Target, a viral A-type inclusion protein from Chitinophagaceae (possibly one domain of it): MIKTIASLAVISMMVLACNNAQDNAAERKDGYSTAPKTETDSLYHQVMDGHDVGMAKMGALKKYNGVVQSKIDSTQKLPAAKQDKAYLQEVMTLQQQLINAEKGMNEWMEGFNLDSASGPTASISYLKSELQKVTIVRDNILNSLSKADSLLKK

Starting design, a 91-residue minibinder: NESESSEEEEEEDEEYKKEAEVEKKEIKEELKKLEELGAGAKPFYKASKESFEEVLKSKASPFELLQELKEIKGQLKFAIEVVKRELEAAQ

The site was mostly helical, with a nonpolar patch (Met48, Trp108, Met109, Phe112) and charged residues including Asp41, Lys62, Glu102, Glu110 and Asp115. The binder met it mainly through helix 3, with some contact from helix 2. All structures were computed, and each outcome reflects how a prediction model rated the variant's interface, not a measurement.

## Design 1

F44V, S58I, E71H and R85A together ranked worse than the start. Binder Ala85 kept contact with target Tyr44 but lost arginine's salt bridge to Asp41. His71 exchanged a bridge to target Lys62 for contacts with Met55 and Asn106, Val44 moved from target Met13 and Leu16 to Ile11 and Val15, and loop position 58 stayed unengaged. The pose shifted, and no single cause could be separated.

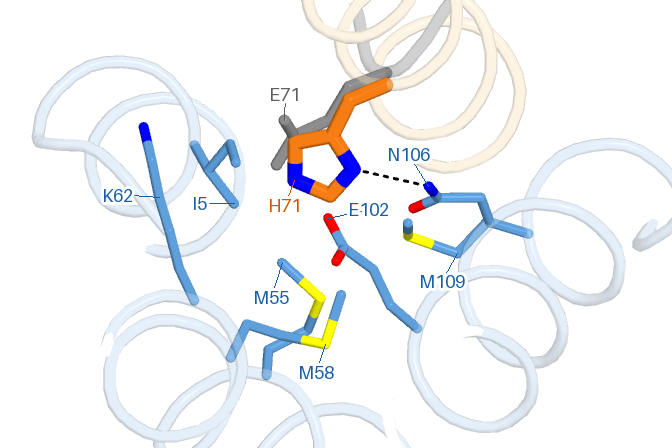
E71H near target Met55, Lys62 and Asn106, with the old side chain gray, the new one orange and target residues blue. These views use one predicted model apiece and draw its polar contacts as dashes; the text goes by what most predictions agree on, which may be fewer bonds.

## Design 2

Q75S ranked better and became the working design. In helix 3, glutamine had rested against target Met109, whereas serine only grazed Val10, Met14, Met55 and Met109. The contacts did not explain the gain, although a smaller side chain may have let the helix settle into its shifted pose.

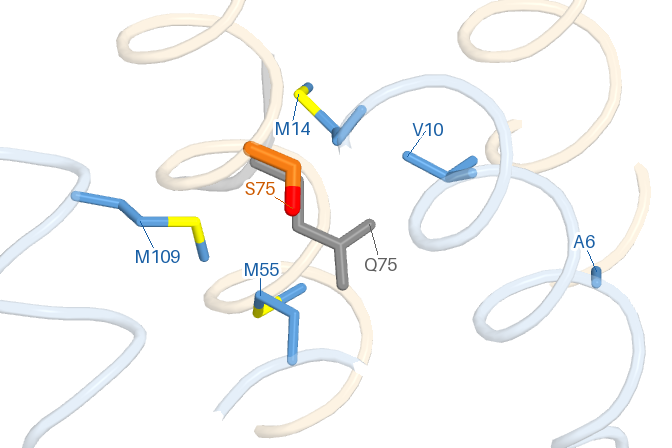
Q75S with target Val10, Met14, Met55 and Met109.

## Design 3

Combining F44Y, K84R, R85K and A89N gave a far worse rank. Binder positions 84 and 85 kept their charge yet lost their salt bridges to target Asp115 and Asp41, suggesting that side-chain geometry also mattered. Tyr44 lost phenylalanine's contact with target Ala17, Asn89 found no partner, and the bridge from binder Lys77 to target Glu110 disappeared.

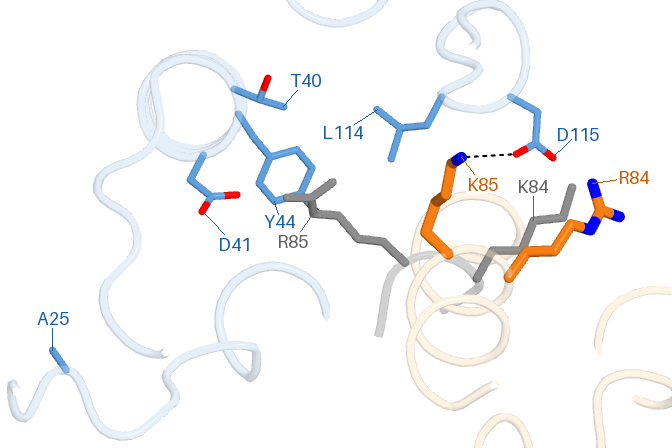
R85K and K84R with target Asp41, Tyr44, Leu114 and Asp115.

## Design 4

E71D with K84R ranked far worse, and the binder could not be placed reliably. Its Glu71 and Lys84 had paired with target Lys62 and Asp115. A shorter acid or a bulkier base may have disrupted those pairs, but neither mutation was tested alone.

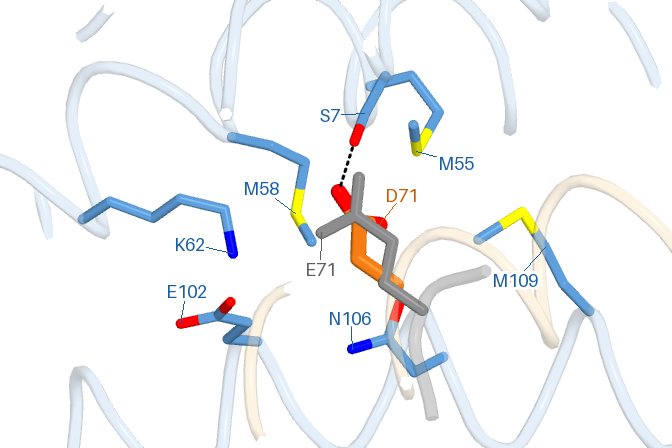
E71D with target Lys62, Glu102 and Asn106.

## Design 5

F78D ranked far worse, leaving the binding mode uncertain. Binder Phe78, in helix 3, had nestled among target Met48, His51, Trp108, Met109 and Phe112. Aspartate probably left this pocket underfilled while bringing a charge into nonpolar surroundings.

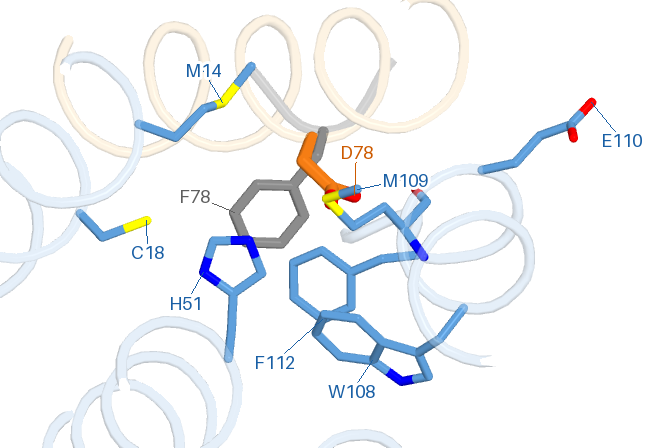
F78D laid onto the earlier pose, with target His51, Trp108, Met109 and Phe112.

## Design 6

The pair F78N and Q91D also ranked far worse, with no dependable complex. Binder Gln91, at the chain's end, had no regular target contact, making position 78 the likelier cause. Since asparagine is neutral, the result suggested that losing the large hydrophobic ring was damaging even without added charge.

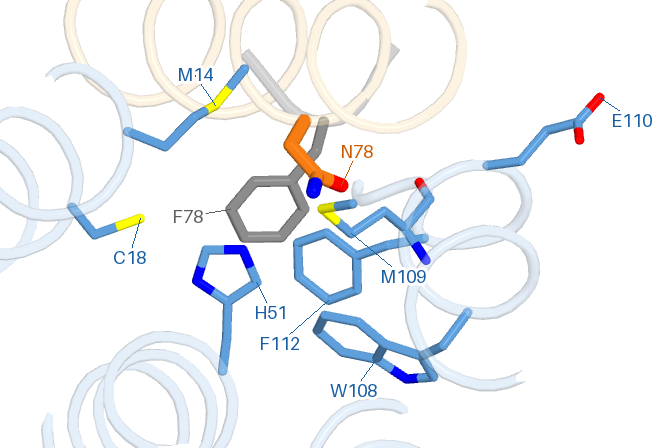
F78N laid onto the earlier pose, with target His51, Trp108, Met109 and Phe112.

## Design 7

With R85G and E88D, the design ranked far worse and had no trustworthy placement. Binder Arg85 had bridged to target Asp41 and lain against Tyr44 and Leu114, while Glu88 had no lasting partner. Glycine removed that side chain and may also have weakened helix 3.

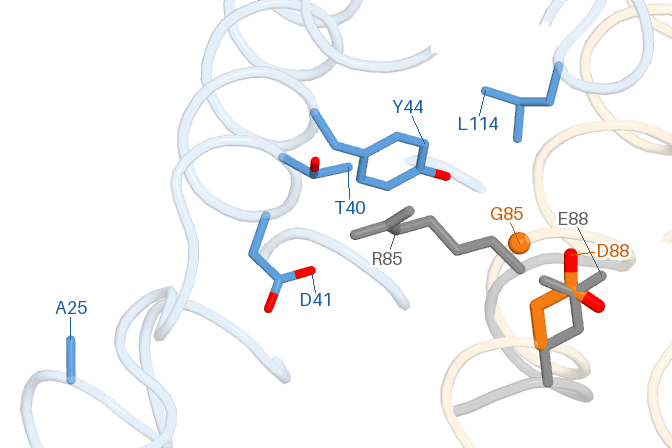
R85G and E88D with target Asp41, Tyr44 and Leu114.

## Design 8

F63R ranked worse. Neither residue at this helix 3 position touched the target consistently, so direct contacts did not explain the result, though the pose shifted.

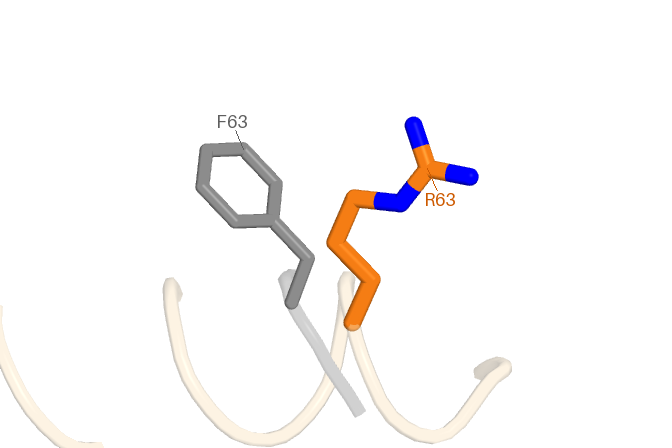
F63R, with no target residue close enough to be drawn.

## Design 9

E81R produced a far worse rank. Binder Glu81 had lain along target Phe112 and Asn113 and hydrogen-bonded to the Leu114 backbone. Arginine still touched Asn113 but bonded to the Phe112 backbone instead. This stretch probably suited an acceptor for its backbone NH, a role arginine's side chain cannot fill.

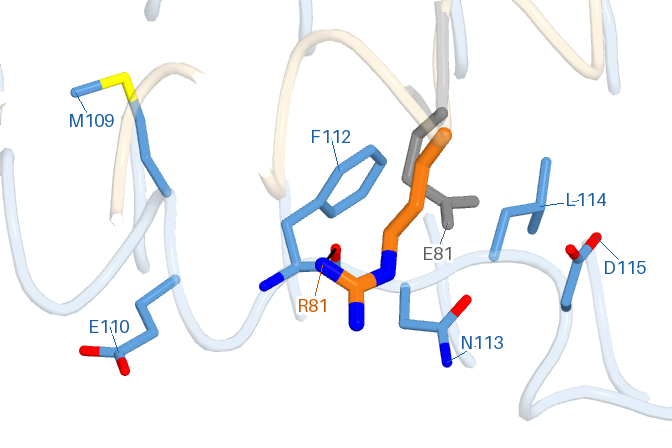
E81R with target Phe112, Asn113, Leu114 and Asp115.

## Design 10

E54K and E64R together ranked far better, and both were carried forward. At the start of helix 3, Arg64 formed a salt bridge with target Glu102, where glutamate had found no partner. In helix 2, position 54 gave up contact with target Ala6 and only brushed Thr4. The pose shifted, bringing binder Phe63 against target Ile99 and binder Glu88 near the like-charged Asp115. The new bridge was a plausible contributor, but its effect was not isolated.

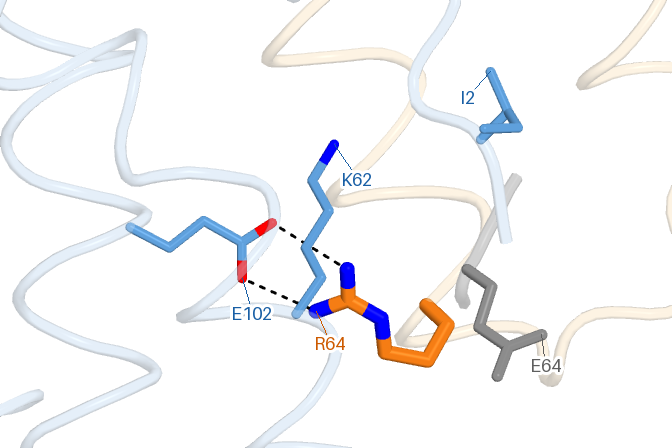
E64R with target Ile2, Lys62 and Glu102.

## Design 11

K42L ranked about the same and was not kept. Neither side chain at this helix 2 position engaged the target. A pose shift moved binder Glu81 and Glu88 away from target Asp115, without evident benefit.

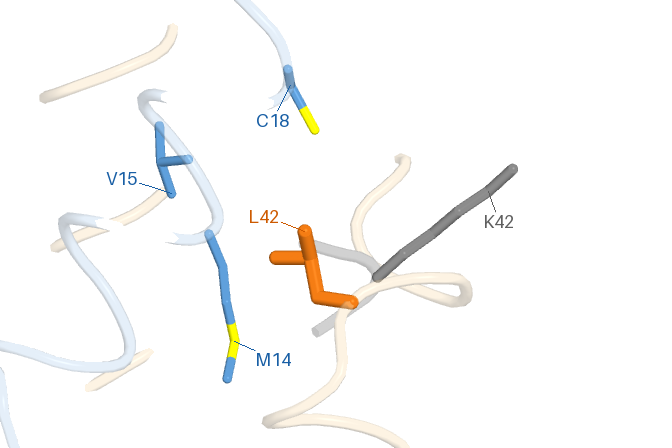
K42L with target Met14, Val15 and Cys18.

## Design 12

S48F plus S51Q ranked far worse. Neither helix 2 serine had held a target contact. The binder now took a different pose, with Phe48 against target Gln89 and Gln51 hydrogen-bonded to Gln89 and Thr93. The larger side chains may have been incompatible with the earlier arrangement.

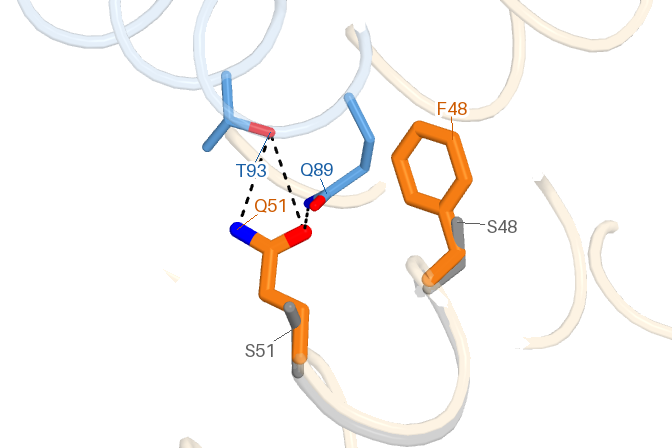
S51Q and S48F with target Gln89 and Thr93, the old binder laid onto the new pose.

## Design 13

F44Y, K70V, E71R and E86Y jointly ranked far worse, yielding no reliable pose. Binder Phe44 and Glu86 had been unengaged, and Lys70 only skimmed target Asn106. Reversing the charge at position 71 may have turned its attraction to target Lys62 into repulsion, though the other mutations could have contributed.

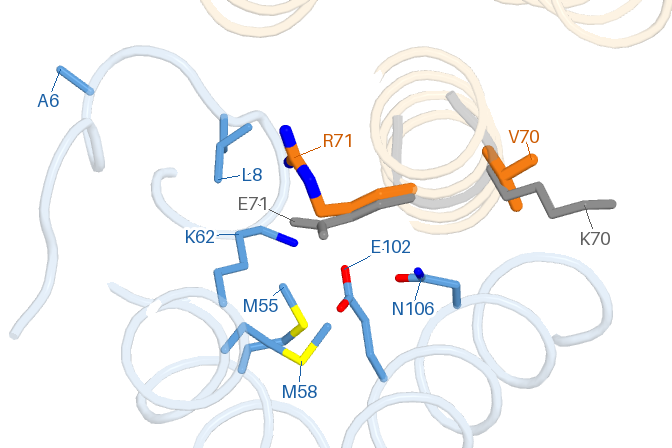
E71R and K70V with target Lys62, Glu102 and Asn106.

## Design 14

For E68W, the rank was far worse. Binder Glu68, in helix 3, had leaned on target Lys62 and formed a salt bridge with it, whereas tryptophan made no stable contact. The pose shifted and binder Phe63 left target Ile99. The acid appeared useful despite the nearby target Glu102.

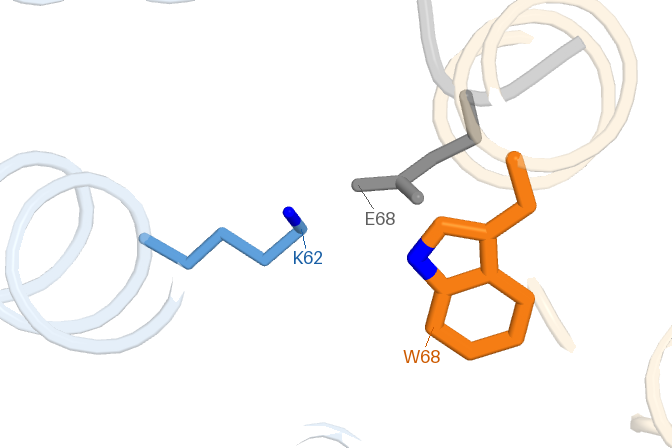
E68W with target Lys62.

## Design 15

R85L ranked worse. Leucine preserved the contacts with target Tyr44 and Leu114 but could not pair with Asp41. In the shifted pose, binder Phe44 and Glu86 reached target Ala17 and Ala21, which did not compensate. Arginine therefore seemed to contribute through its charged tip as well as its nonpolar stem.

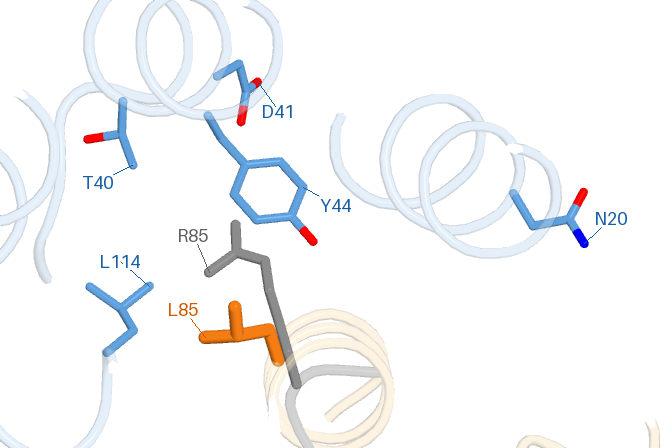
R85L with target Asp41, Tyr44 and Leu114.

## Design 16

Q67M, G74A, E88K and A89K, all in helix 3, ranked better and entered the working design. Met67 rested on target Glu102 and Lys103, and Ala74 on Asn106, Met109 and Glu110, firming up previously faint contacts. Lys88 replaced a like-charge encounter with a salt bridge to target Asp115, while Lys89 added one to Asp41. As the pose shifted, binder Lys84 lost its bridge to Asp115 and Phe44 regained target Ala17. Closer packing and matched charges may both have helped, but no mutation could be credited individually.

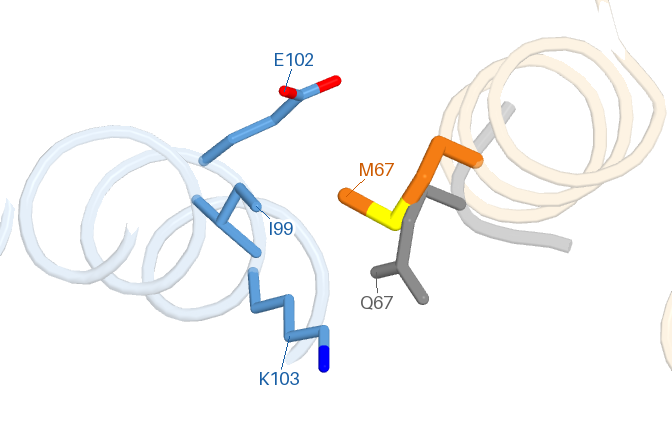
Q67M with target Ile99, Glu102 and Lys103.

## Final design

Design 16 was the best overall, ranking far better than the start with a confidently predicted interface. It carried E54K, E64R, Q67M, G74A, Q75S, E88K and A89K.

Final sequence: NESESSEEEEEEDEEYKKEAEVEKKEIKEELKKLEELGAGAKPFYKASKESFEKVLKSKASPFRLLMELKEIKASLKFAIEVVKRELKKAQ

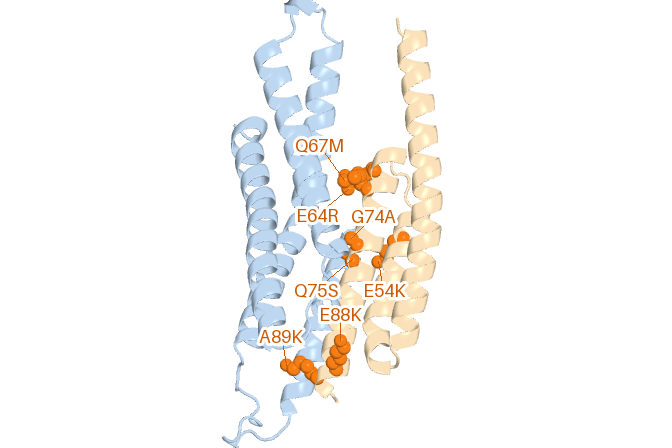
The final complex, with the target pale blue, the binder pale orange and side chains that differ from the start as orange spheres.

The predictions favored an interface carried by binder helix 3. Single mutations supported a large hydrophobic side chain at position 78 for the target's Trp108 and Met109 pocket, glutamate at 81 for the Leu114 backbone, glutamate at 68 for Lys62, and arginine at 85 for Asp41, Tyr44 and Leu114. They also preferred serine to glutamine at 75 and phenylalanine to arginine at 63.

Evidence from combined mutations was less certain. It favored keeping binder Glu71, placing basic residues at 64, 88 and 89 opposite target Glu102, Asp115 and Asp41, and using methionine at 67 and alanine at 74. The predictions argued against small polar residues at binder position 78, removing the charges at 68 or 85, reversing the charge at 81, and enlarging 48 and 51 together.